# Variants of a minibinder against a Cytophagales ECF sigma factor

The target is an RNA polymerase sigma-70 factor of the ECF subfamily from Cytophagales.

Target sequence: MKSDFQGFLDNNHRIIAKVCRIYTDSTEDFNDYYQECIVQLWRSFDTFRGASKLSTWTYRVCLNVCLSQLRSKKRTIPTENREIPDIIDEDSALQEERVQELYKAIKLLRESDRAIILLYLEEKSYKEMAEILGITVTNVGAKVNRVKAQLKKIIDERFGH

Starting binder sequence: DEQEDLIDLGLFQFLFGDQTPEALERAKRRFRAYIAARTEFTEAEKRRMVEVFNARAERLFAKALRQ

Modelled complex:
């Protein structure tokens, strides 16, 4: 059982990392969210078998962990005082500035909308996205269109000038 | 993974435009040229990256057509 889970991790750690990356602003938070994802995946590993696709289960668990962690860390602040985070981190400096700009823009999306664009890029069908996110297929379609337009606007306004 | 990041960037740039057959072919040519200019990857790595990008962009385009 534990060797089966280690094999799962060896094959799926990139999925976990991708989800954690879009919900964290520091190496410390990334490591914390990543470890919590592993814990929750471990706890449900035996009961998931045969209930759903491996990738659907993996995304569902990781997104639930990251959204829960993010919400528990957030406190209500007046909208006029809310500042957009500067996520440029020298220790995690990527070679390509435009990749950093992309992830910065994704993190400006609402937390639930980040999941939409991630899953769409990861080639999940609208039905799979609906299962992962717990919404209707019709809602997925509408959200994809809105979130794509919103992300493009953010990138054009903040990085296109 | 740096390779995966560059592929993701190219796919997002494709997603931001009108998803037409012409835009798909432009995205493929743009990504190929971009990767060809990189110096940190072997020729085998570059071929793999272009193959992966093209396949994923085509699948995203096909998904957009079903809208």

All structures and effects on binding reported here come from computation, not experiment.

## D8Q

Predicted engagement of the target falls sharply with D8Q, relative to the starting design, which serves as the first template. In the template, Asp8 on binder helix 1 forms a salt bridge with target Lys18 and rests against Leu121, close to the like-charged Glu122. Glutamine is longer and neutral, and the variant cannot be placed reliably on the target. Losing the attraction to Lys18 probably costs more than any relief of repulsion from Glu122 returns. Asp8 is retained.

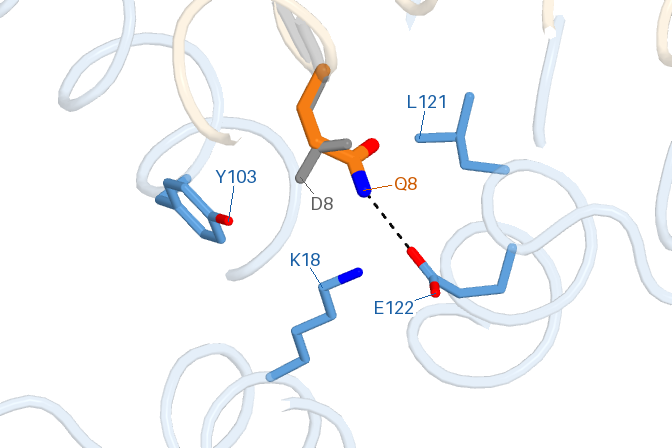
D8Q, with the old side chain in gray, the new one in orange, and target Lys18, Tyr103, Leu121 and Glu122 in blue. These views use one predicted model apiece and draw its polar contacts as dashes; the description keeps to bonds found in a majority of the models.

## D5F

The D5F variant is expected to lose affinity for the target. Binder Asp5, one helical turn from Asp8, pairs with target Arg21 and touches Val99. Phenylalanine cannot supply that salt bridge, a likely source of the loss, although the model is too uncertain to show where the ring goes. The template is unchanged.

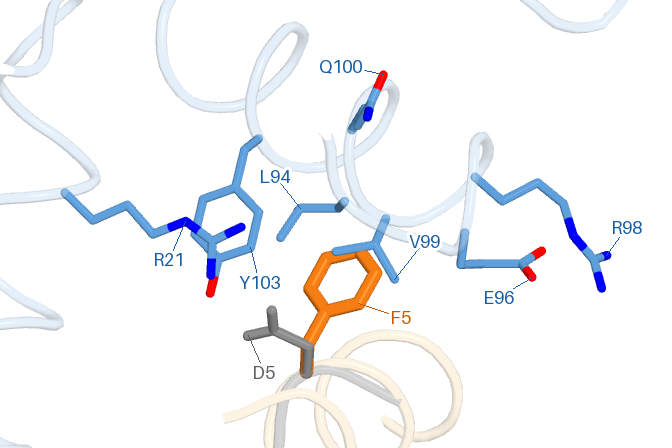
D5F, laid onto the template's pose, with target residues including Arg21, Val99 and Tyr103.

## L6H/F16Y

As modelled, the L6H/F16Y variant may well bind less tightly than the template. On helix 1 of the template, Leu6 lies against target Glu96, while Phe16 meets target Leu151, Lys152 and Ile155. Both replacements add polarity, and the tyrosine hydroxyl may be a poor match for a largely nonpolar patch. With no dependable bound structure and two simultaneous changes, the loss cannot be assigned to either. Neither is kept.

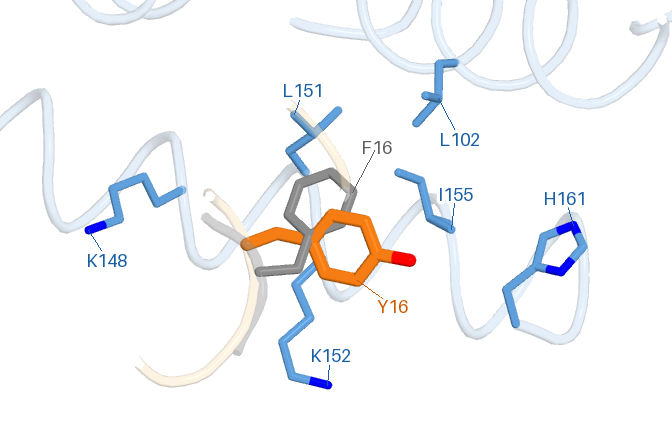
The F16Y change, with target residues including Leu151, Lys152 and Ile155.

## F16D

Our calculations indicate that F16D disfavors complex formation. A short, charged side chain replaces the binder ring that covers target Leu151 and Ile155. No reliable pose emerges, but a carboxylate is costly to strip of water and offers these residues little nonpolar surface. The nearby target Lys152 apparently does not compensate, and the change is discarded.

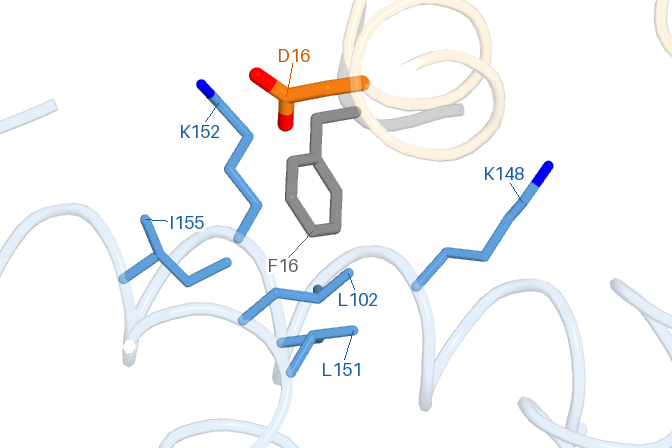
F16D beside target Leu102, Lys148, Leu151, Lys152 and Ile155.

## F16L

Modelled engagement of the target intensifies with F16L. Binder Leu16 keeps the contacts with target Leu151 and Lys152, gives up Ile155 and picks up Lys148. Lysine has a long hydrocarbon stem beneath its charge, so it can help to seat a nonpolar side chain. Leucine preserves the hydrophobic character that aspartate lacks, and it may fit among these stems more easily than a rigid ring does. This design becomes the template.

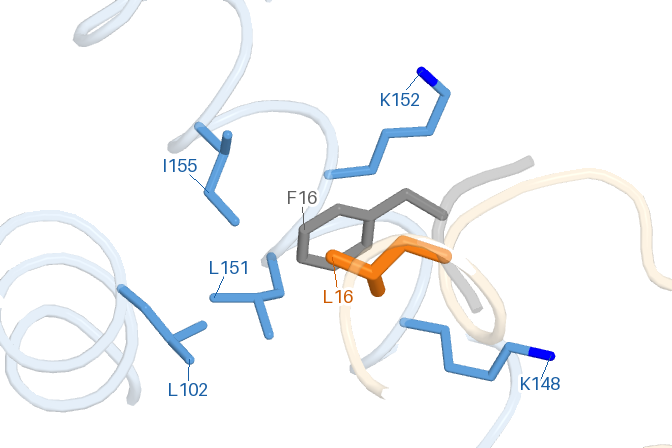
F16L among target Leu102, Lys148, Leu151, Lys152 and Ile155.

## F12M

The F12M variant is predicted to gain affinity. Phe12 on binder helix 1 occupies a hydrophobic pocket formed by target Leu102, Ile106, Ile117, Leu121 and Leu151, and methionine reaches all of these except Ile106. Elsewhere, binder Leu60 shifts from target Tyr120 to Glu123, binder Leu15 leaves target Lys148, and binder Tyr34 loses its hydrogen bond to target Glu96.

These contacts do not by themselves explain a gain. One possibility is that the flexible methionine fills the pocket with less strain. F12M joins F16L in the template.

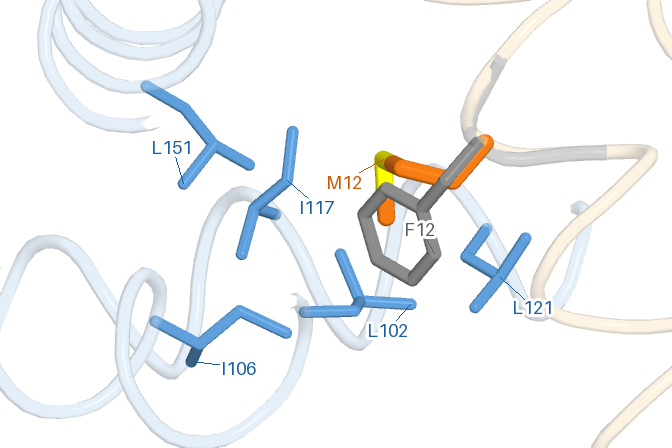
F12M surrounded by target Leu102, Ile106, Ile117, Leu121 and Leu151.

## D8E/L9F

By prediction, the D8E/L9F variant may well bind far less tightly than the template. Binder Glu8 keeps the salt bridge to target Lys18 and the contact with Leu121, stays near Glu122, and adds a hydrogen bond to Tyr103. Binder Phe9 meets target Arg98, Val99 and Leu102, just as leucine does.

The local contacts therefore give no clear reason for so large a loss. Both side chains are bigger and may displace helix 1, which would fit the reshuffled packing elsewhere, including the loss of packing between binder Glu4 and target Lys18. Their separate effects are unknown, and both are dropped.

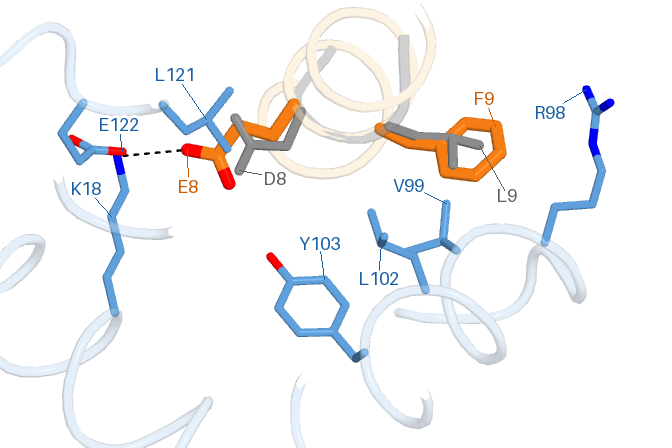
D8E/L9F with target residues including Lys18, Arg98, Val99, Leu102 and Tyr103.

## L16F/K63R

The calculations indicate that L16F/K63R strongly disfavors the complex. The restored binder Phe16 leaves target Lys148 and Lys152 and lies against Leu102, Ile106, Ile117, Leu151 and Ile155. Much of this is the pocket used by binder Met12, which loses its contact with Ile117. On helix 3, Arg63 still touches target Tyr120 and now also Glu123, and it bonds to the backbone of Glu123 and Lys124, where lysine bonds to that of Tyr120 and Lys124.

Competition between Phe16 and Met12 is a plausible cause, but this design does not separate the two changes. The template stands.

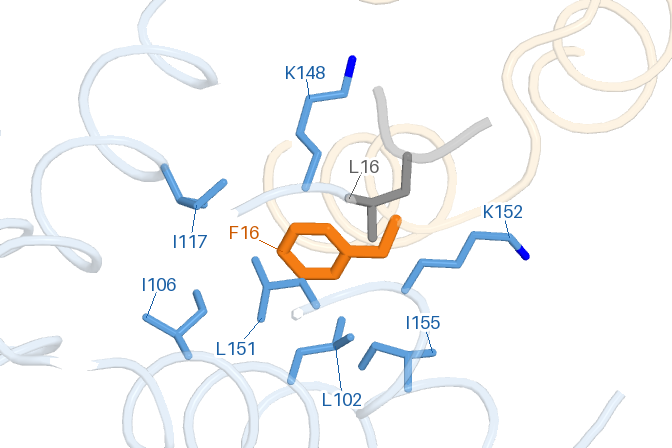
The L16F change, with target residues including Leu102, Ile106, Ile117, Leu151 and Ile155.

## D5E

Computed engagement of the target wanes markedly with D5E. Binder Glu5 still forms the salt bridge with target Arg21 but no longer touches Val99, while binder Lys63 gains a contact with target Tyr126. These differences are modest for so large an effect. Since the charge is conserved, the result suggests that the short reach of aspartate matters too, perhaps because it holds the ion pair close to the helix. Asp5 stays.

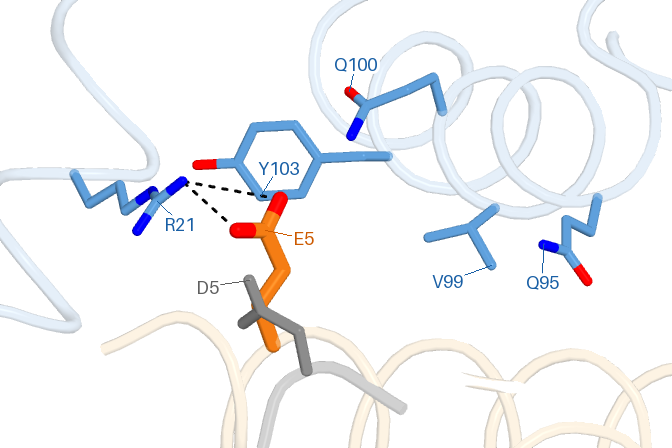
D5E near target Arg21, Gln95, Val99, Gln100 and Tyr103.

## R59Q

The R59Q variant is expected to lose affinity. Arg59 on binder helix 3 both lies against target Glu123 and forms a salt bridge with it. Glutamine preserves the contact without the charge pairing, and binder Leu15 and Leu60 exchange some packing partners. The simplest reading is that this acidic part of the target benefits from a positive partner. Arg59 is retained.

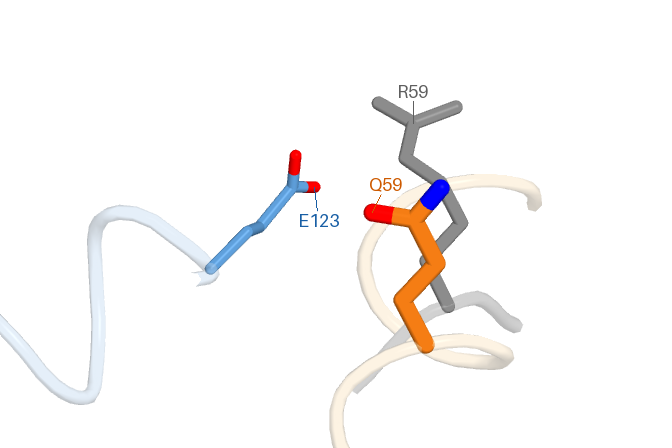
R59Q opposite target Glu123.

## D8N

Taken alone, D8N may well make the design bind less tightly than the template, according to the model. Binder Asn8 is about the size of aspartate and still rests on target Leu121, but the salt bridge to Lys18 is gone. Binder Glu4 also stops packing against Lys18 and binder Leu15 against Leu121, although binder Tyr34 regains its hydrogen bond to target Glu96. Together with D8Q, this points to a need for negative charge at position 8. The change is not adopted.

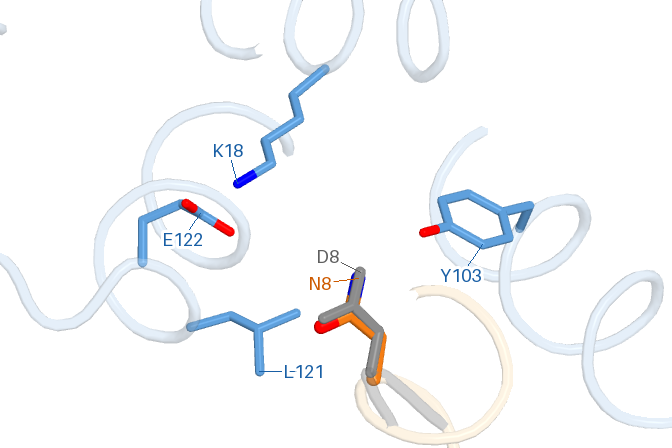
D8N beside target Lys18, Tyr103, Leu121 and Glu122.

## L15I/R30E

Our calculations indicate that L15I/R30E strongly favors complex formation. On binder helix 1, Ile15 keeps the contact with target Tyr120, gives up Leu121 and gains a backbone hydrogen bond to Lys148. Binder Leu60 also regains contact with Tyr120. Position 30, on helix 2, has no persistent target contact as either arginine or glutamate.

Isoleucine may seat this end of helix 1 better. Glutamate may improve longer-range electrostatics, since Arg30 lies near target Arg98 in the starting design. Neither change is tested alone, so the gain belongs to the pair, and both enter the template.

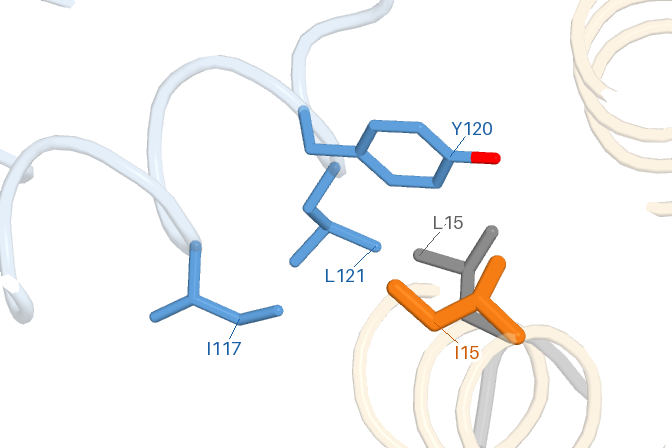
The L15I change, with target Ile117, Tyr120 and Leu121.

## D5F/D8L

Predicted engagement of the target drops steeply with D5F/D8L. Both new binder side chains find partners: Phe5 lies against target Arg21, Ile22 and Tyr103, and Leu8 against target Leu118 and Leu121. However, the salt bridges to Arg21 and Lys18 disappear. Other losses include the contact of binder Leu11 with target Leu121 and the hydrogen bond from binder Lys63 to the target Tyr120 backbone. Added nonpolar contact appears to be no substitute for charge pairing here, and both aspartates remain.

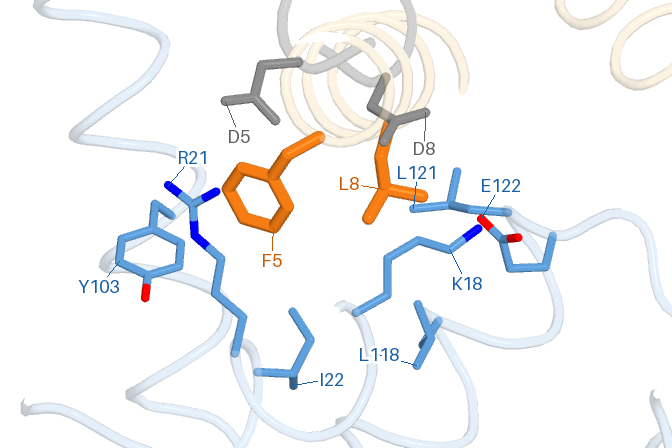
D5F/D8L with target residues including Lys18, Arg21, Ile22, Tyr103, Leu118 and Leu121.

## K63R

The K63R variant is predicted to keep roughly the affinity of the template. Like lysine, binder Arg63 rests on target Tyr120 and bonds to the backbone of Tyr120 and Lys124, so either long, basic donor seems to serve. This suggests that L16F drives the loss in L16F/K63R, with the caveat that the template has since changed. Lys63 is kept.

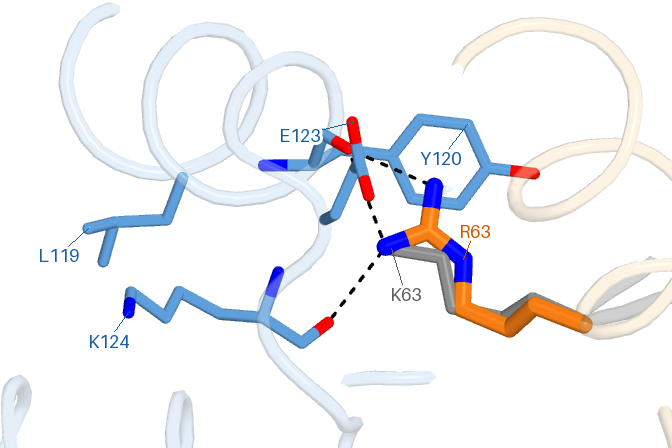
K63R next to target Leu119, Tyr120, Glu123 and Lys124.

## L16Y/R56M

As computed, the L16Y/R56M variant may well bind much less tightly than the template. Binder Tyr16 keeps target Lys152 and reaches Ile155, but loses Lys148 and Leu151. On helix 3, Arg56 forms salt bridges with target Glu122 and Glu123 and a hydrogen bond to the Leu121 backbone, whereas methionine merely lies against Glu123. Binder Arg59 and Leu60 also stop packing against that glutamate. The bulkier ring, the dismantled polar network or both could account for the loss. Neither change is carried forward.

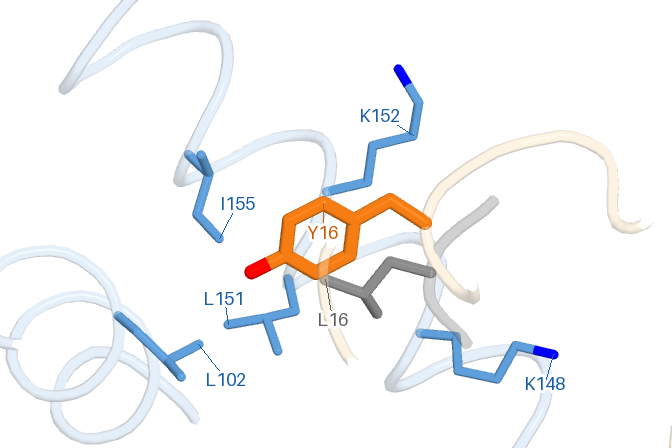
The L16Y change, with target Leu102, Lys148, Leu151, Lys152 and Ile155.

## L6I

The calculations indicate that L6I is about neutral toward complex formation. Binder Leu6 has no persistent target contact in this template, and isoleucine picks up one with target Gln95. Such a contact with a polar residue at the rim of the interface probably adds little. The template keeps Leu6.

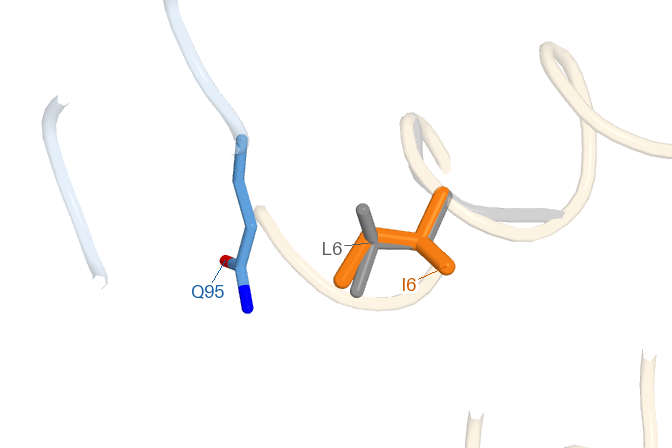
L6I near target Gln95.

## Q19M

Modelled engagement of the target persists essentially unchanged with Q19M. Gln19, in the binder loop after helix 1, forms hydrogen bonds with target Tyr120 and Lys148, while methionine only grazes them. Those bonds may bring little net benefit, as often happens where water can satisfy the same groups. Gln19 remains.

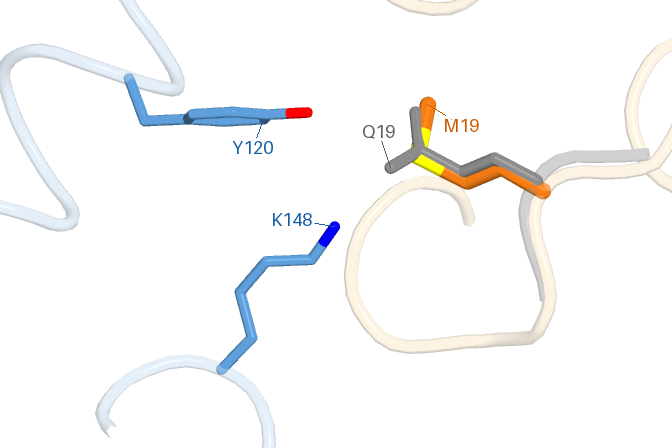
Q19M beside target Tyr120 and Lys148.

## F12M/L15I/F16L/R30E

The best design of the series carries F12M/L15I/F16L/R30E. It is predicted to bind far better than the starting design, and its interface is modelled with confidence.

Final binder sequence: DEQEDLIDLGLMQFILGDQTPEALERAKREFRAYIAARTEFTEAEKRRMVEVFNARAERLFAKALRQ

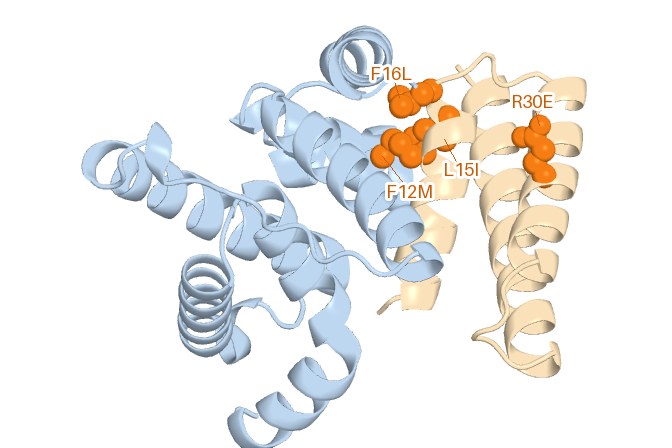
The whole final complex, with the target in pale blue, the binder in pale orange and the side chains that differ from the start as orange spheres.

## What the target wants from a binder

The predictions favor a nonpolar face on binder helix 1, made of Leu9, Leu11, Met12, Ile15 and Leu16, covering the target surface around Leu102, Ile117, Tyr120, Leu121 and Leu151. Methionine at 12 and leucine at 16 each outperform phenylalanine, which suggests that fit counts for more than bulk. Aromatic rings and aspartate are best avoided at 16. Ile15 is favored together with Glu30, though their individual contributions are unresolved.

Beside this patch, the predictions favor closely matched charges. Binder positions 5 and 8 do best as aspartate, facing target Arg21 and Lys18. Every design that neutralizes or lengthens either one fares worse, even when it gains contacts, although glutamate at 8 is tested only alongside L9F. On helix 3, binder Arg59 is preferred to glutamine opposite target Glu123, and binder Arg56 appears worth keeping for its bridges to Glu122 and Glu123, on the evidence of one paired change. Binder position 63 accepts lysine or arginine as a donor to the target backbone, while positions 6 and 19 tolerate isoleucine and methionine, respectively, with no predicted gain.